Student: How does an antibody grip a site where greasy tryptophans sit among arginines, lysines and acids? It has to cover the rings without stranding the charges. The target is a thioredoxin family protein from a Flavobacteriales bacterium, and the binder is an Fv.

Target: MFTKKNYISLFIIFLLSYNSYSQKEGWLTGFPDVFEKSIKENKPIMANFTGSDWCGWCIRLDKAVFQTEEFKKWAKENVILLELDFPRRKKLEPNLEATNNELQNIFQVRGFPTVWIFSVTKTEDDKFSINANLSNPFQKMGYMGSAKDFISKADYIIEKMNEIY

Starting binder: VH: EVQLVESGGGLVKPGGSLKLSCAASGFTTSTYYLSWVRQSPEKRLEWVAEVDPDGDNKYYPDTLTGRFTISRDNAKNTLYLEMTSLRSEDTAMYYCASRDGSIEYWGQGTLVTVSA VL: DIVMTQSPSSLAVSVGEKVTMSCRSSQSLYYTRSKLDRLAWFQQKPGQSPKMLIYWASNRYSGVPDRFTGSGSGTDFTLTISSVQAEDLAVYYCKQDLDLPTFGGGTKLEIK

Tutor: All structures and outcomes here are computed predictions, not laboratory measurements. Numbering runs sequentially along each chain, without an antibody scheme. Binder residues carry VH or VL, and unprefixed residues are the target's. Each mutant is compared with the parent sequence, the best design so far.

Student: VH Y33, in CDR-H1, rests against target W57 and hydrogen-bonds to the F112 backbone. With VH Y33N, does the binder become less sticky?

Tutor: No, it is predicted to be stickier, and becomes the parent sequence. The asparagine only grazes W57, and VL R33 leaves S52. These losses don't explain the gain.

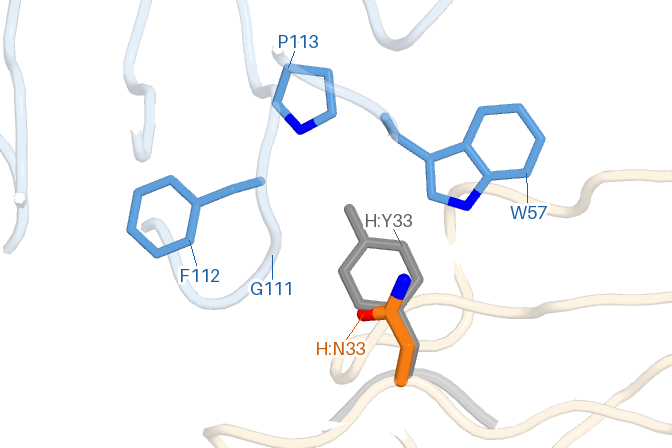
VH Y33N, with the old side chain gray, the new one orange, and target W57, G111, F112 and P113 blue. These views use one predicted model apiece and draw its polar contacts as dashes; only those that persist from model to model count as bonds in the text.

Student: Given that faint touch on W57, is VH N33F a help, a hindrance, or neither?

Tutor: A predicted hindrance, so the asparagine stays. No reliable pose emerges to show why.

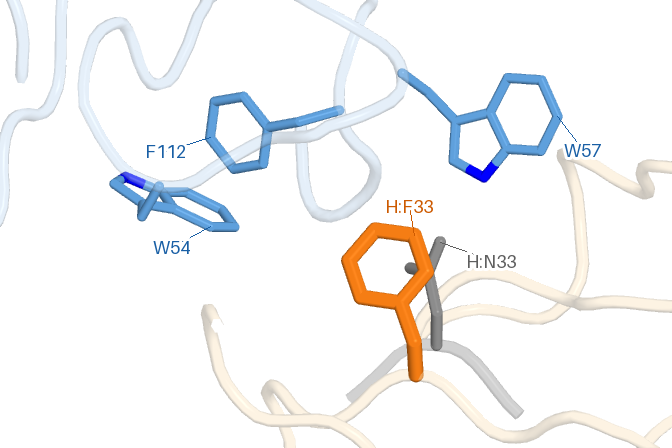
VH N33F with target W54, W57 and F112.

Student: VH D100, in CDR-H3, forms a salt bridge with R88. Would VH D100Y help or hurt?

Tutor: Hurt, in the model, so it is dropped. Tyrosine lies against R88 and hydrogen-bonds to it, but a neutral ring probably cannot replace the attraction between opposite charges.

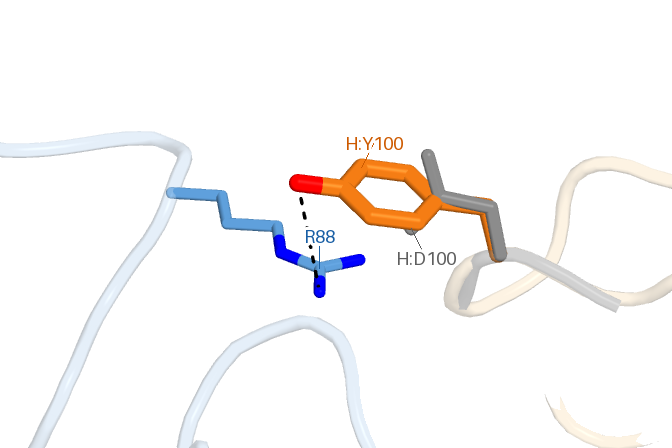
VH D100Y with target R88.

Student: VH P53 meets R110 and G111. In CDR-L1, VL Y31 contacts I59 and K63 and hydrogen-bonds to D62, while VL L36 meets R89. True or false: VH P53D + VL Y31M + VL L36I would outperform the parent sequence.

Tutor: False, it is predicted to underperform badly and is discarded. There is no trustworthy pose. Methionine lacks tyrosine's hydroxyl for D62, but any of the three could be responsible.

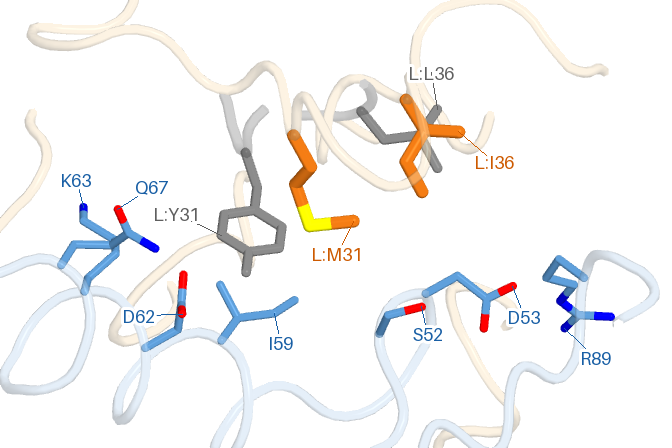
VL Y31M + VL L36I with target I59, D62, K63 and R89.

Student: VH N57 brushes G142 and Y143, VL R33 brushes E83, and VL D97 makes a backbone hydrogen bond to R60. Does VH N57W + VL R33E + VL D97Y raise, lower, or preserve binding?

Tutor: It lowers predicted binding sharply, leaving no dependable pose, and the parent sequence stands. Glutamate might repel E83, or the new rings might crowd the interface.

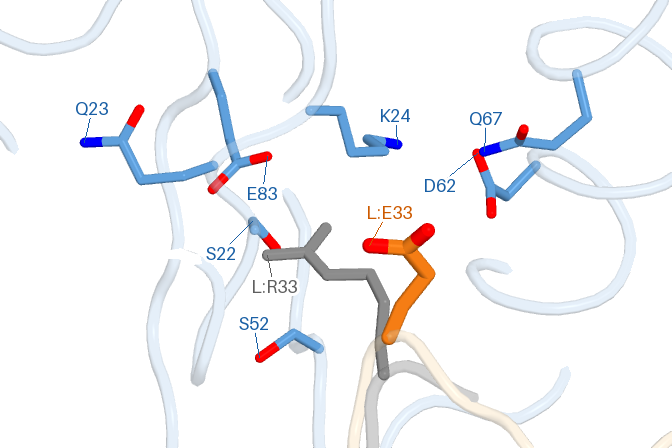
VL R33E with target K24, D62 and E83.

Student: VH D52 has no stable contact, VH D54 pairs with R110, and VL D97 bonds to R60. Does VH D52N + VH D54W + VL D97R give better affinity?

Tutor: No, far poorer predicted affinity, so none is kept. The pose is uncertain, but removing three acids and adding an arginine plausibly suits this basic surface poorly.

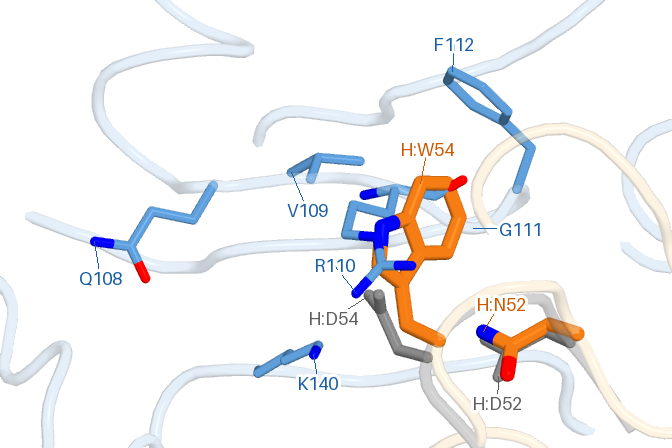
VH D52N + VH D54W laid onto the earlier design's pose, with target R110, G111, F112 and K140.

Student: VH Y59 leans on W57 and Y143, VL S34 meets D53, and VL L98 skims I59, R60 and K63. With VH Y59E + VL S34T + VL L98I, is the binder less sticky?

Tutor: Yes, much less sticky by prediction, and it is set aside without a credible pose. I suspect the carboxylate between two target rings, though that substitution isn't isolated.

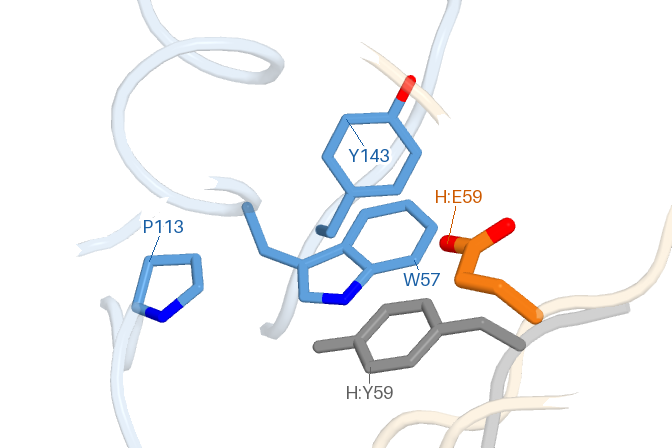
VH Y59E laid onto the earlier design's pose, with target W57, P113 and Y143.

Student: VH N33 grazes W57, VH D56 pairs with K140, and VL Y31 holds I59, D62 and K63. What is your verdict on VH N33D + VH D56S + VL Y31R?

Tutor: A large predicted hindrance, so nothing changes. The binder cannot be placed reliably. Losing the K140 salt bridge or bringing arginine near K63 could each contribute.

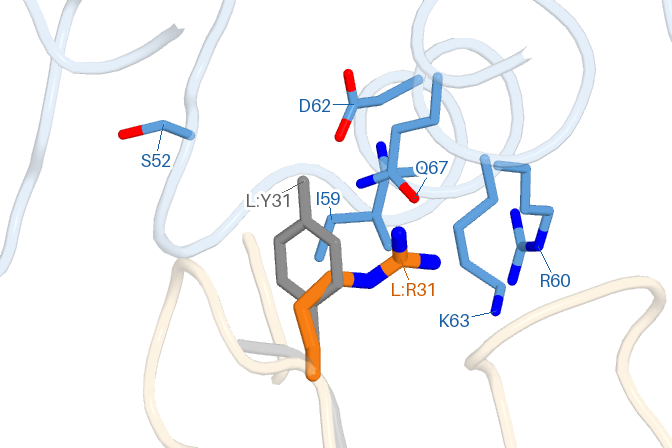
VL Y31R laid onto the earlier design's pose, with target I59, R60, D62 and K63.

Student: VH N57 brushes G142 and Y143, VL W56 lies against R89, and VL P101 just reaches R60. Would VH N57Q + VL W56F + VL P101Y help or hurt?

Tutor: Help, the model says, and all three carry forward. VH Q57 contacts G142 and hydrogen-bonds to the Y143 backbone, VL F56 keeps R89, and VL Y101 hydrogen-bonds to W57. A backbone bond to R60 shifts from VL D99 to VL L100. Longer polar side chains may reach new partners, but the credit can't be divided.

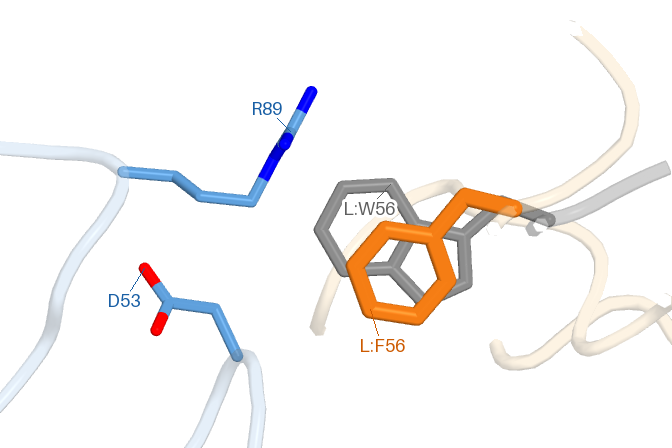
VL W56F with target D53 and R89.

Student: VH P53, in CDR-H2, sits against R110 and G111. True or false: VH P53Q would outperform the parent sequence.

Tutor: False, it is expected to fall far short, so proline stays. No convincing pose appears. Proline's rigidity may help shape this loop.

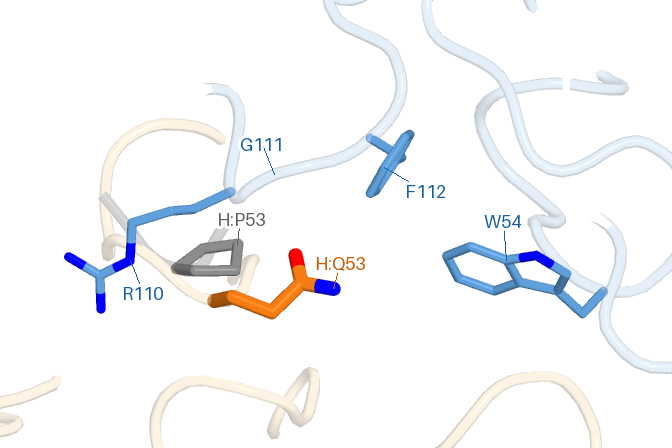
VH P53Q with target W54, R110, G111 and F112.

Student: VH D100 pairs with R88, VL N59 grazes R89, and VL L98 skims I59, R60 and K63. Does VH D100L + VL N59T + VL L98Y raise, lower, or preserve binding?

Tutor: It greatly lowers computed binding and is rejected. VH L100 contacts W54 and R88, VL T59 still grazes R89, and VL Y98 meets K63, adding a backbone hydrogen bond. VH D54 no longer presses against R110. The missing R88 salt bridge is a likely cost, as with VH D100Y.

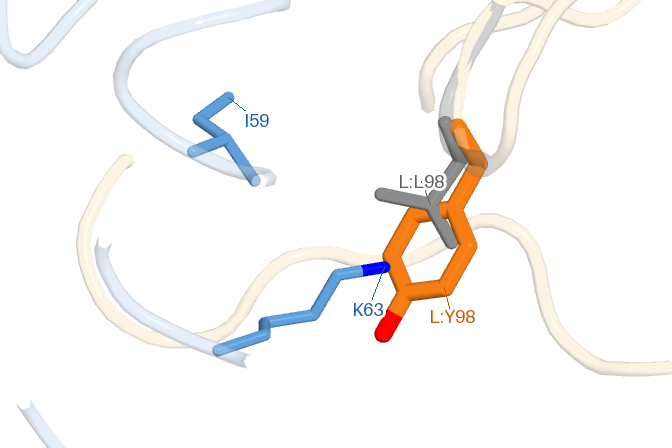
VL L98Y with target I59 and K63.

Student: VL R33 now forms a salt bridge with E83 but also touches positively charged K24. Does VL R33V give better affinity?

Tutor: Yes, better predicted affinity, making it the parent sequence. Valine merely brushes S52. In this setting, relief from K24 repulsion may outweigh the lost bridge.

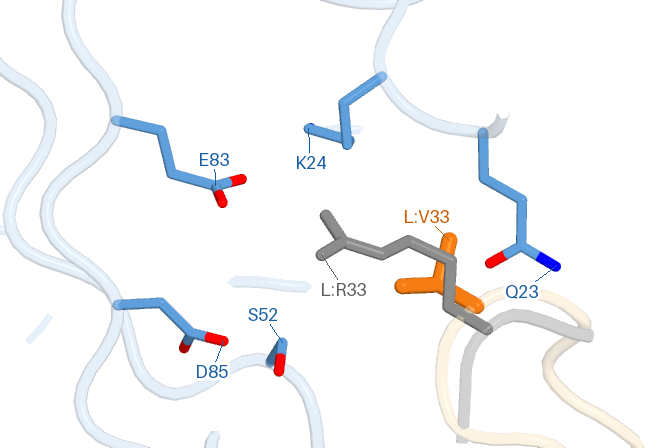
VL R33V with target K24, S52 and E83.

Student: VH G101 skims W54 and R88, VL V33 brushes S52, and VL Y101 hydrogen-bonds to W57. With VH G101M + VL V33R + VL Y101P, is the binder less sticky?

Tutor: Yes, far less sticky in the model, so it is dropped. VH M101 grazes W54, VL R33 bridges D62 and E83 but sits beside K24, and VL P101 has no lasting contact. VL D99 gains a salt bridge to R60, while VL D97 and VL L100 lose their backbone bonds to it. A disturbed CDR-L3 may be part of the cost.

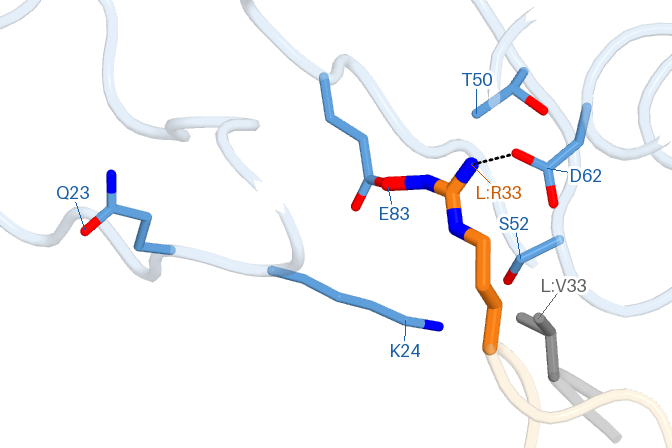
VL V33R with target K24, D62 and E83.

Student: VH P53 still contacts R110 and G111. Now that the parent sequence has VL V33, is VH P53Q a help, a hindrance, or neither?

Tutor: A predicted hindrance, and proline stays. Glutamine keeps R110 but loses G111, while VL V33 picks up K24. Proline again seems the better fit for this target loop.

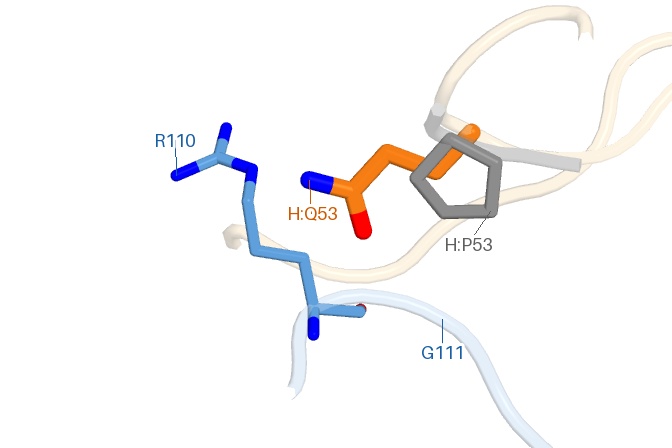
VH P53Q with target R110 and G111.

Student: VH T31 has no stable contact, VH Y59 leans on W57 and Y143, and VL F56, in CDR-L2, meets R89. Would VH T31R + VH Y59F + VL F56D help or hurt?

Tutor: Help, by prediction, and all are kept. VH R31 finds no steady partner, VH F59 retains both rings, and VL D56 adds a salt bridge to R89. Hydrogen bonds involving backbone now link VH S30 to R110 and VH Q57 to P113, while VL Y31 leaves K63. The charge pair plausibly contributes, but it isn't tested alone.

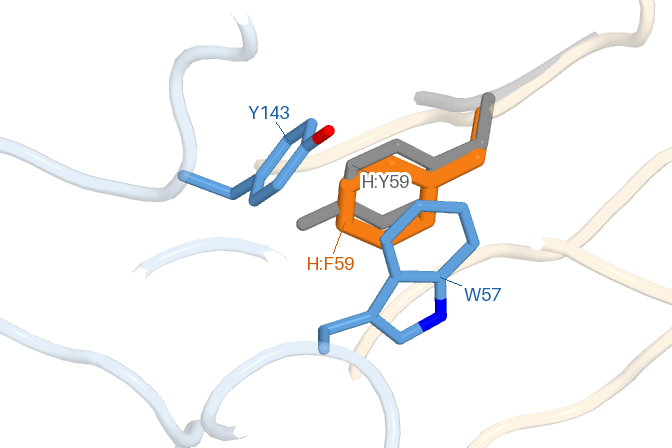
VH Y59F with target W57 and Y143.

Student: VH D52 now lightly touches G111. True or false: VH D52Q would outperform the parent sequence.

Tutor: False, it is predicted to underperform and isn't kept. Glutamine hydrogen-bonds to the F112 backbone, VH Q57 gains contact with Y143, and VL Y31 regains K63. However, R110 loses its salt bridge to VH D54 and its bond to VH S30, which probably costs more.

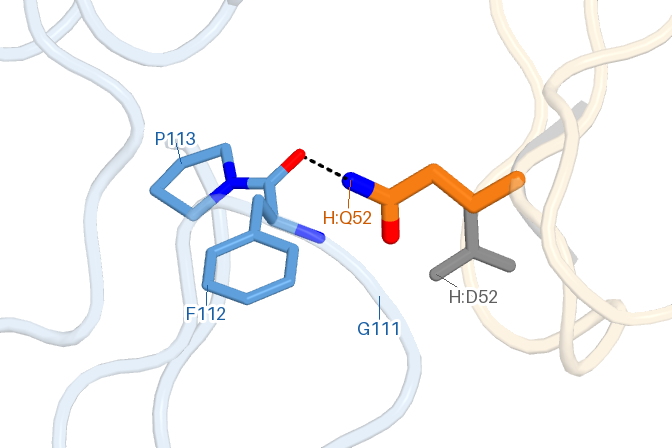
VH D52Q with target G111, F112 and P113.

Student: VH N33 grazes W57, VH R99 has no steady contact, and VL V33 brushes S52 and D62. Does VH N33F + VH R99N + VL V33R raise, lower, or preserve binding?

Tutor: It raises predicted binding and becomes the parent sequence. VH F33 nestles among W54, C55, W57 and F112, VH N99 has no steady partner, and VL R33 bridges E83 near K24. VH R31 engages R88 and VH D52 bonds to the F112 backbone, while the VH S30 bond to R110 and the VH P53 contact with G111 disappear.

Earlier, VH N33F alone fares worse, and VL V33 beats arginine, so context matters. Perhaps removing VH R99 makes room for the ring, but no mutant isolates that.

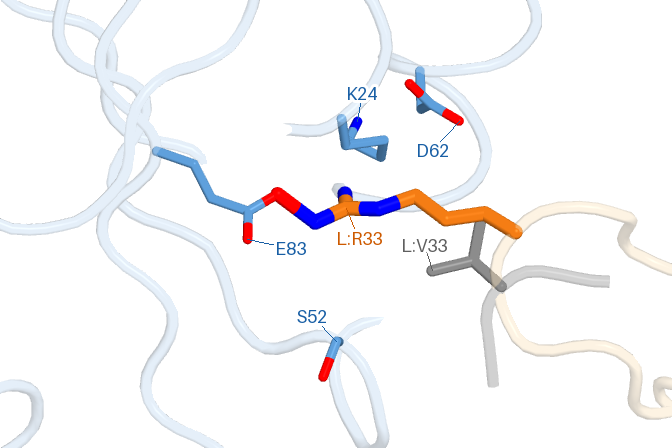
VL V33R with target K24, S52, D62 and E83.

Student: Which design is best overall?

Tutor: That one, which has a confidently modelled interface and is predicted to bind far better than the start. Its net substitutions are T31R + Y33F + N57Q + Y59F + R99N in VH and W56D + P101Y in VL.

Final binder: VH: EVQLVESGGGLVKPGGSLKLSCAASGFTTSRYFLSWVRQSPEKRLEWVAEVDPDGDQKFYPDTLTGRFTISRDNAKNTLYLEMTSLRSEDTAMYYCASNDGSIEYWGQGTLVTVSA VL: DIVMTQSPSSLAVSVGEKVTMSCRSSQSLYYTRSKLDRLAWFQQKPGQSPKMLIYDASNRYSGVPDRFTGSGSGTDFTLTISSVQAEDLAVYYCKQDLDLYTFGGGTKLEIK

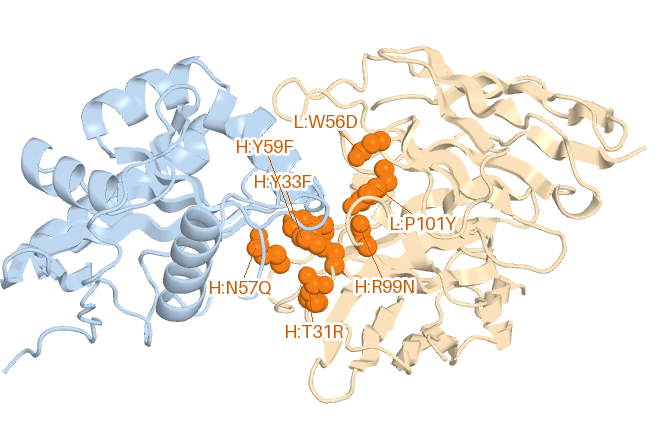
The final complex, with the target pale blue, the binder pale orange, and side chains that differ from the start as orange spheres.

Student: So what does this target want from a binder?

Tutor: The predictions favor a hydrophobic surround for W57, built from VH W47, VH F59, VL L100 and, with suitable accompanying substitutions, VH F33. VH E50 adds a hydrogen bond to that ring.

Around this core, they favor an acid at VH 100 for R88 and R89, and proline at VH 53. The best design also has VH D52 and VH Q57 bonding to target backbone, VH D54 beside R110, VL Y31 offering its ring to I59 and K63 and a hydrogen bond to D62, and the CDR-L3 backbone holding R60.

They disfavor glutamine at VH 52 or VH 53, and trading the R88 salt bridge for packing. Charges at VH 59 or VL 31 look risky, though that evidence comes only from combined substitutions.